# Tuning a nanobody against a GIY-YIG domain-containing protein

The target is a GIY-YIG domain-containing protein from Actinomycetes: MSGFLIEYNRKTGRSKIREFKGSGGPRLALVQRLKLEKGRHDSNIEYVSLNSDSLETIKKTHSRYFMVMAEAPTA

The starting binder is a 118-residue nanobody: EVQLVESGGGLVQPGGSLTLSCAASGFTVSSYNMAWYRQAPGKKRELVAGIYINDGTDYMDSVKGRFTISRDNAKNSVYLQMNSLRAEDTAVYYCAAADIFKTGRQYWGQGTLVTVSS

Residues are numbered sequentially along each chain, without an antibody numbering scheme. All structures and binding effects described here are computed, and none has been measured.

The site on the target has three parts: a helical stretch bearing Glu56, Lys59, Lys60, Thr61, Ser63 and Arg64, a hydrophobic loop from Phe66 to Met69, and a segment around Lys11 and Thr12. The binder's CDR1 and CDR2 meet the target near Ser63 and Arg64, while CDR3 spans the helical stretch and the loop. The framework also takes part. Binder Tyr37 and Leu47 hydrogen-bond to the backbones of target Thr12 and Lys11, respectively, and binder Ala35 and Tyr37 rest against target Met67.

Each variant is built from the best design so far, the incumbent, and compared with it.

## 1. N33L/Y52D

Binder Asn33, in CDR1, hydrogen-bonds to the backbone of target Ser63, and binder Tyr52, in CDR2, lies against target Ser63 and Arg64. The predicted effect of N33L/Y52D on binding is strongly negative, so the starting design remains the incumbent.

No reliable bound arrangement emerges. Leucine has no side-chain amide for hydrogen bonding, and aspartate lacks tyrosine's broad ring. Either loss could be responsible.

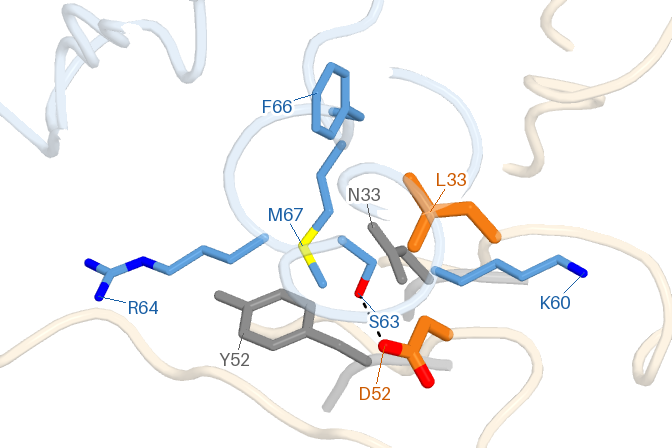
N33L/Y52D is shown with old side chains in gray, new ones in orange, and target residues, including Ser63, Arg64 and Met67, in blue. Throughout, dashed lines are the polar contacts of just the one model drawn; the text goes by what most predictions agree on, which may be fewer bonds.

## 2. D58Y

Asp58, in the binder's CDR2, forms a salt bridge with target Arg64. The D58Y mutant looks like a large step backward in the prediction and is discarded.

The variant cannot be placed on the target with confidence. A bulky, neutral ring is probably a poor substitute for a carboxylate beside the positively charged arginine.

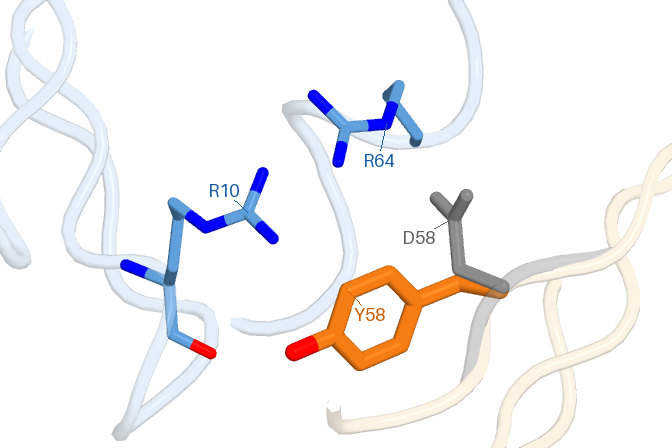
D58Y is laid onto the earlier design's pose, near target Arg10 and Arg64.

## 3. N33Q

This edit lengthens binder Asn33, the partner of the target's Ser63 backbone, by one methylene group. Bearing the N33Q substitution, the binder is predicted to bind much less strongly, and the incumbent stands.

Its binding geometry is uncertain. Because glutamine keeps the amide, the result suggests that reach matters: a backbone partner has little freedom to move and accommodate a longer side chain.

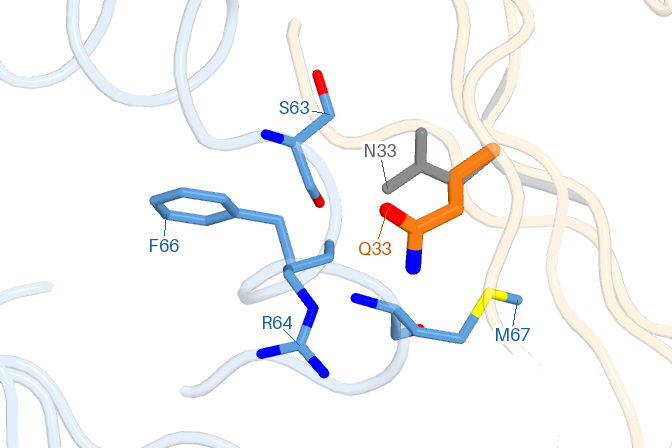
N33Q is overlaid on the earlier pose, with target Ser63, Arg64, Phe66 and Met67.

## 4. Q106Y

Binder Gln106, in CDR3, hydrogen-bonds to the backbone of target Met67 and leans on target Val68. Modelling suggests that Q106Y severely hinders recognition of the target, so the edit is dropped.

There is no dependable complex to inspect. The rigid aromatic ring may be too bulky to fit beside the target's loop.

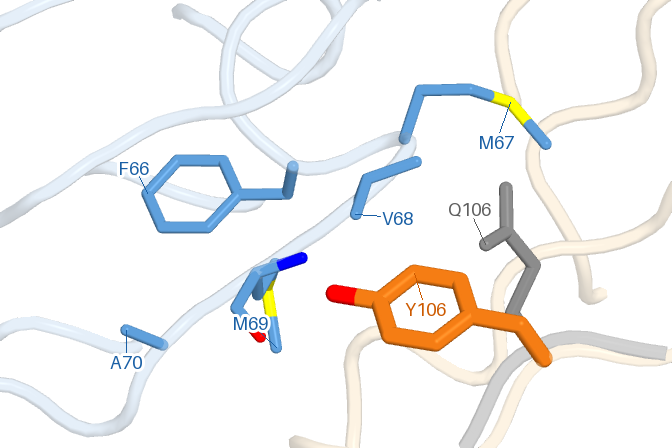
Q106Y is superimposed on the earlier pose, beside target residues Phe66 to Ala70.

## 5. A98N

The methyl group of binder Ala98, in CDR3, sits against target Met67. In comparison to the incumbent, the binder carrying A98N shows a loss of predicted affinity, and alanine stays.

The new contacts cannot be assigned with confidence. A larger, polar amide plausibly suits this close hydrophobic contact less well.

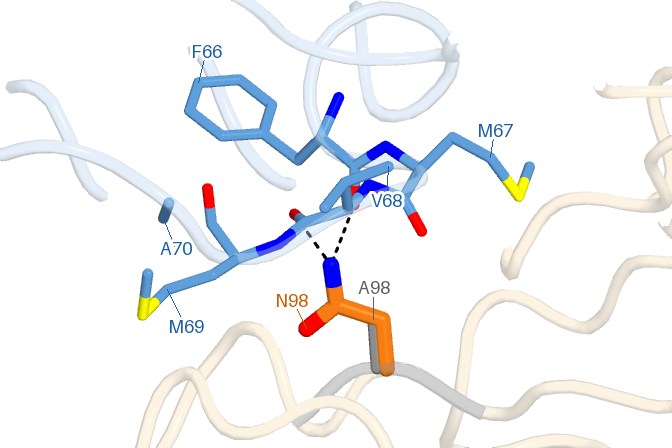
A98N appears with target Met67 and its neighbours from Phe66 to Ala70.

## 6. S30T

Binder Ser30, in CDR1, has no consistent contact with the target. The S30T variant's predicted grip is tighter than before, and it becomes the incumbent.

Thr30 makes no lasting contact either, but binder Asn54 now rests against target Ser63. The branched threonine may influence how the neighbouring loops sit, although the contacts do not establish a mechanism.

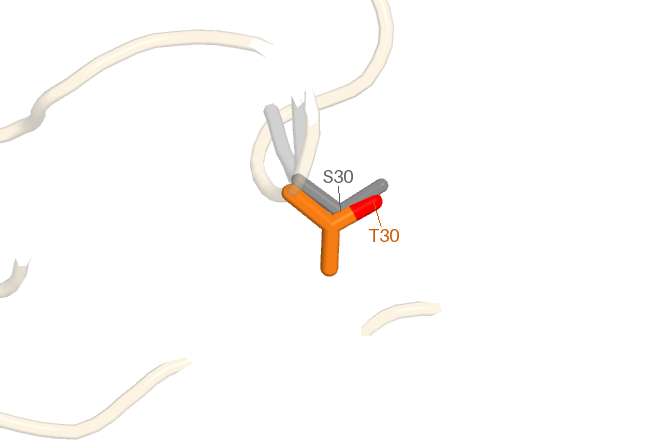
S30T is shown with no target residue close enough to be drawn.

## 7. G104N

Binder Gly104, in CDR3, only grazes target Met69. The computed effect of G104N on binding is positive, and the edit joins S30T in the incumbent.

Asn104 forms a hydrogen bond with target Lys59. The gain probably comes from placing a polar group where glycine has no side chain to offer.

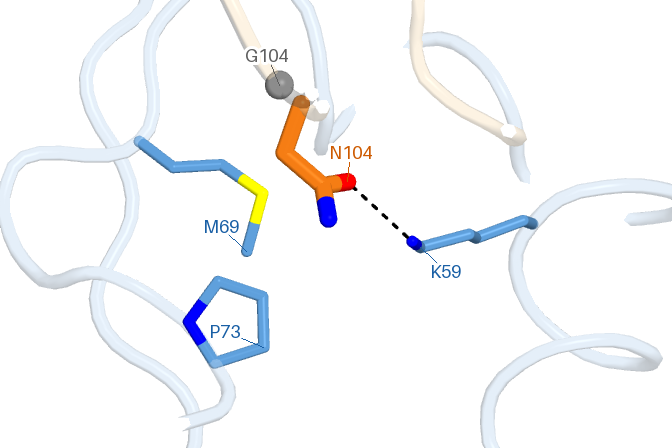
G104N is shown with target Lys59, Met69 and Pro73.

## 8. Y52E/I53E

In the binder's CDR2, Tyr52 covers target Ser63 and Arg64, while Ile53 just brushes that serine. The Y52E/I53E mutant looks like a major setback for predicted binding and is not kept.

No convincing pose is found. Glutamates might seem suited to a site rich in lysine and arginine, but charge apparently cannot make up for what is removed. As in variant 1, the loss of Tyr52 is a plausible cause that cannot be separated from the accompanying edit.

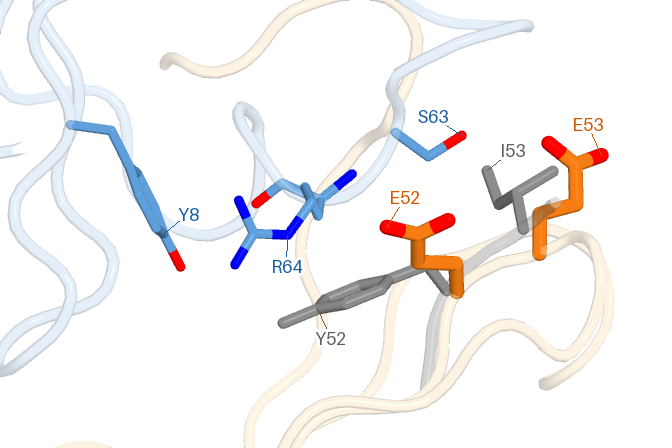
Y52E/I53E is laid onto the earlier pose, with target Tyr8, Ser63 and Arg64.

## 9. F101M/N104F

Binder Phe101, in CDR3, lies across target Glu56, Lys59 and Lys60, and binder Asn104 hydrogen-bonds to that same Lys59. With the F101M/N104F substitutions, the binder is expected to bind less strongly, so the incumbent is unchanged.

Met101 keeps the same three partners. Phe104 presses against target Lys59 and Met69 without the hydrogen bond, and binder Tyr37 loses its packing against target Thr12. These losses may outweigh the added nonpolar contact, though neither edit is tested alone.

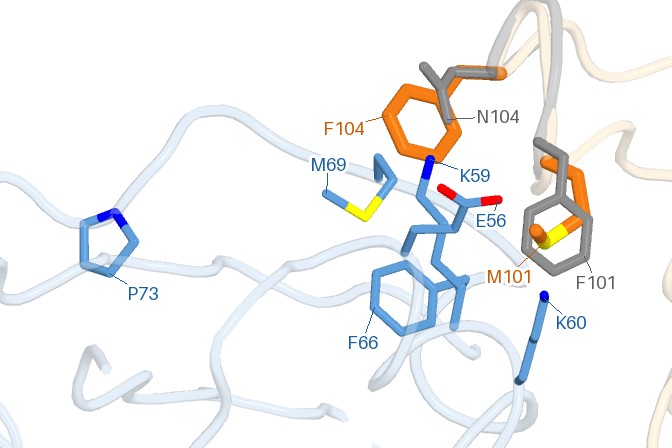
F101M/N104F appears among target residues including Glu56, Lys59, Lys60 and Met69.

## 10. N104D

This edit turns binder Asn104, hydrogen-bonded to target Lys59, into an acid of nearly the same shape. The model suggests that N104D greatly weakens recognition of the target, and asparagine is retained.

Aspartate could in principle pair with the lysine, yet Asp104 only skims target Met69. A carboxylate is costly to strip of water, which may favor a neutral amide here, but the contacts do not explain why no salt bridge forms.

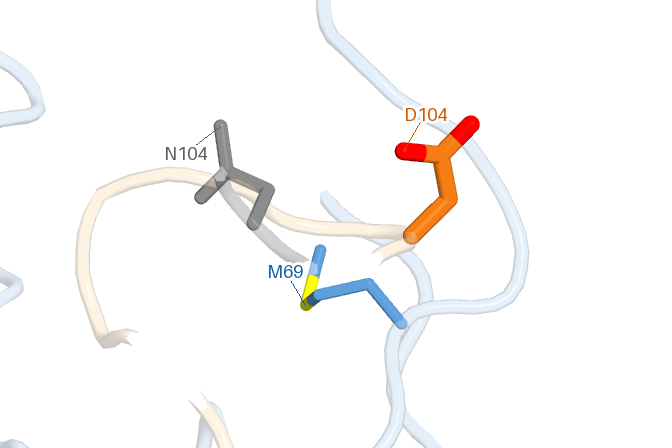
N104D is shown near target Met69, with the old binder laid onto the new pose.

## 11. A97I

Binder Ala97, in CDR3, makes only marginal contact with target Met67. Compared with the incumbent, the binder carrying A97I shows a large loss of computed affinity and is set aside.

Its position on the target is unresolved. A light contact need not mean spare room, and isoleucine may crowd either the interface or the base of CDR3.

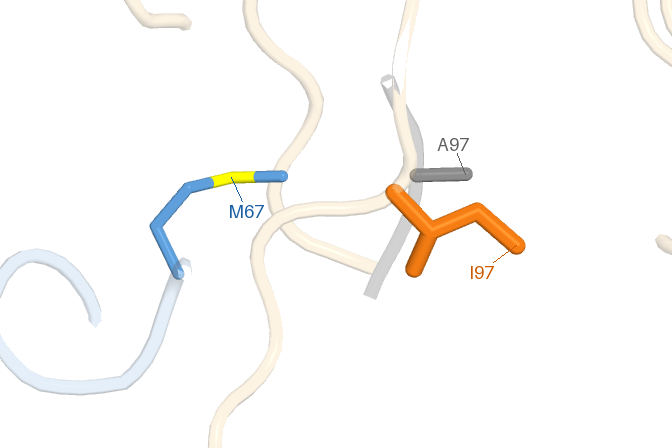
A97I is overlaid on the earlier pose, beside target Met67.

## 12. D58T

Here a small, neutral residue replaces binder Asp58, the salt-bridge partner of target Arg64. The D58T variant's modelled grip is far looser than before, so aspartate stays.

Thr58 scarcely reaches target Met67, and the binder shifts. Its Asn33 trades the backbone of target Ser63 for that of Phe66, and its Tyr52 gains a hydrogen bond to the backbone of target Arg64. Binder Tyr37 and Asn54 lose their packing against target Thr12 and Ser63, respectively. Since both a large and a small neutral replacement fare badly, the salt bridge likely helps hold the binder in register.

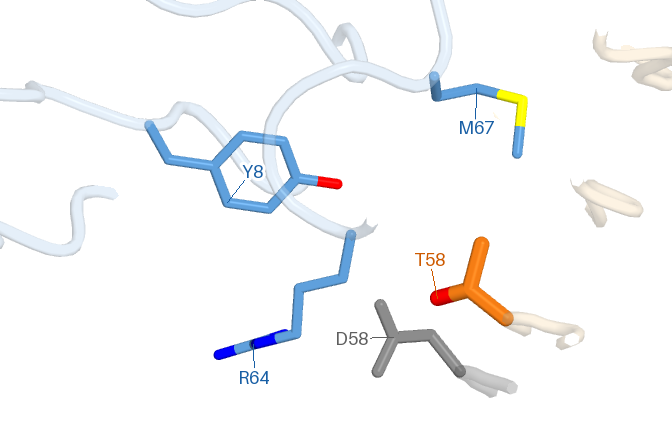
D58T is shown with target Tyr8, Arg64 and Met67.

## 13. I100V

Binder Ile100, in CDR3, makes a backbone hydrogen bond to target Lys59 and nestles against target Lys59 and Phe66. The effect of I100V on binding is predicted to be negative, and the incumbent holds.

Val100 preserves the hydrogen bond and the phenylalanine contact but no longer packs against the lysine. With one carbon fewer, it probably fills the space less completely.

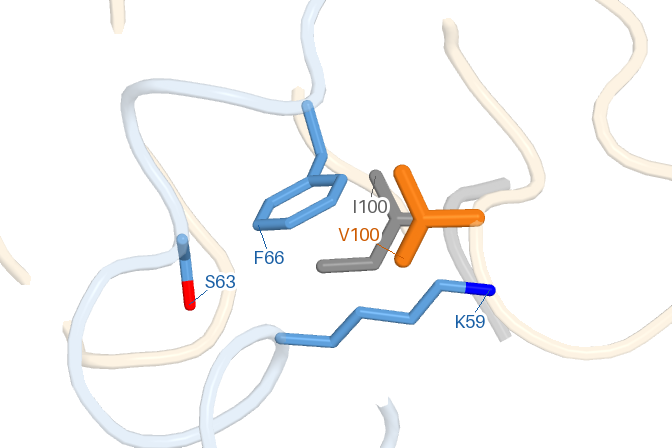
I100V appears with target Lys59, Ser63 and Phe66.

## 14. N54G/F101Y

In the incumbent, Asn54 of CDR2 hydrogen-bonds to the backbone of target Thr61 and touches target Ser63. Binder Phe101 contacts target Glu56, Lys59 and Lys60. The N54G/F101Y mutant looks like a long step backward in the calculations, and neither edit is adopted.

Gly54 has no stable contact, and Tyr101 keeps the lysines but loses the glutamate. Binder Ile53 and Ile100 gain contacts with target Ser63, evidently without compensating. The missing amide, glycine's flexibility or tyrosine's hydroxyl could each contribute.

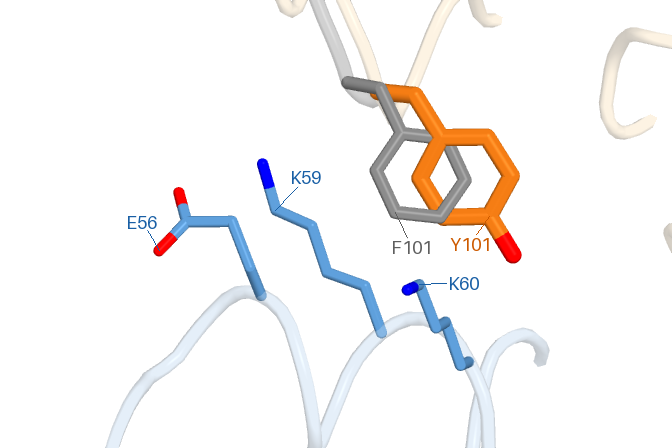
The F101Y edit is shown with target Glu56, Lys59 and Lys60.

## 15. I53W

Binder Ile53 has only a glancing contact with target Ser63. Bearing the I53W substitution, the binder is predicted to bind far less strongly, so isoleucine remains.

Trp53 lies against target Lys60 and hydrogen-bonds to target Ser63, while binder Asn54 loses its packing against that serine. The large indole may win its contacts by disturbing the fit of the surrounding loop.

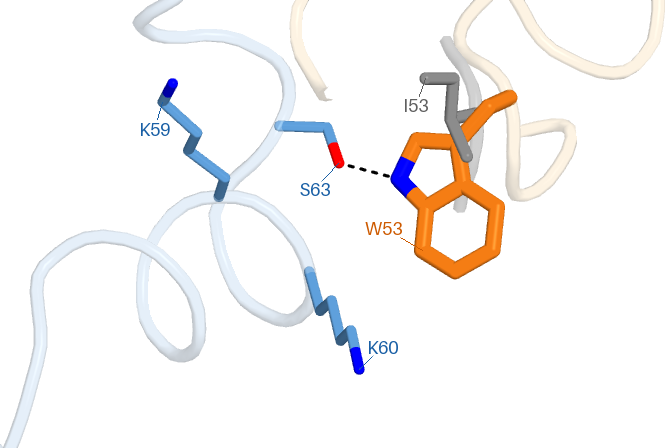
I53W is shown with target Lys59, Lys60 and Ser63.

## 16. F101M/Q106L

Binder Phe101 rests on target Glu56, Lys59 and Lys60. Binder Gln106 touches target Val68 but, in the incumbent, lacks its original hydrogen bond. Modelling suggests that F101M/Q106L enhances recognition of the target, and this variant becomes the incumbent.

Met101 and Leu106 keep their predecessors' partners. Target Ser63 gains a backbone hydrogen bond from binder Asn54 and packing from binder Ile100. Leucine plausibly suits the nonpolar valine without tyrosine's bulk, and flexible methionine may adapt well to the helix. F101M also occurs in the unfavorable variant 9, however, and neither edit can be credited alone.

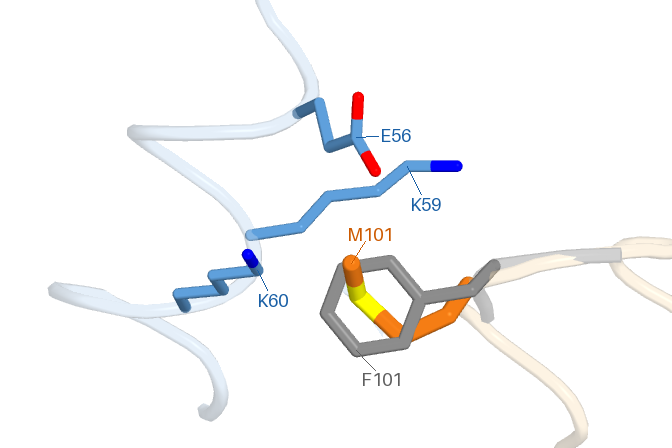
The F101M edit is shown with target Glu56, Lys59 and Lys60.

## What the target wants from a binder

The best design overall carries S30T/F101M/G104N/Q106L: EVQLVESGGGLVQPGGSLTLSCAASGFTVTSYNMAWYRQAPGKKRELVAGIYINDGTDYMDSVKGRFTISRDNAKNSVYLQMNSLRAEDTAVYYCAAADIMKTNRLYWGQGTLVTVSS

Its interface is modelled with confidence, and its predicted binding is far better than that of the starting design.

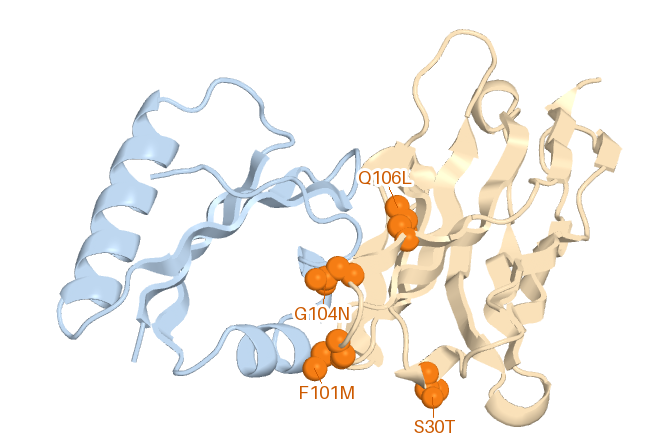
The whole final complex is shown with the target in pale blue, the binder in pale orange and the side chains that differ from the start as orange spheres.

Along the target's helical stretch, the predictions favor precisely placed polar groups. Binder Asp58 pairs with target Arg64, and binder Asn33, Asn54 and Asn104 hydrogen-bond to target Ser63, Thr61 and Lys59, respectively. Packing comes from an aromatic ring at binder position 52, isoleucine at 100 and a hydrophobic side chain at 101. Away from direct contact, threonine is preferred to serine at binder position 30.

Against target Met67 and Val68, the favored binder surface is compact and nonpolar: alanine at 97 and 98, and leucine at 106 in combination with Met101. The binder's framework residues Ala35, Tyr37 and Leu47 complete the interface, though no variant tests them.

The predictions argue against removing the binder's charge at 58, lengthening Asn33, shortening Ile100, introducing acids at 104 or at 52 and 53 together, enlarging Ala97 or Ala98, and placing large rings at 53 or 106.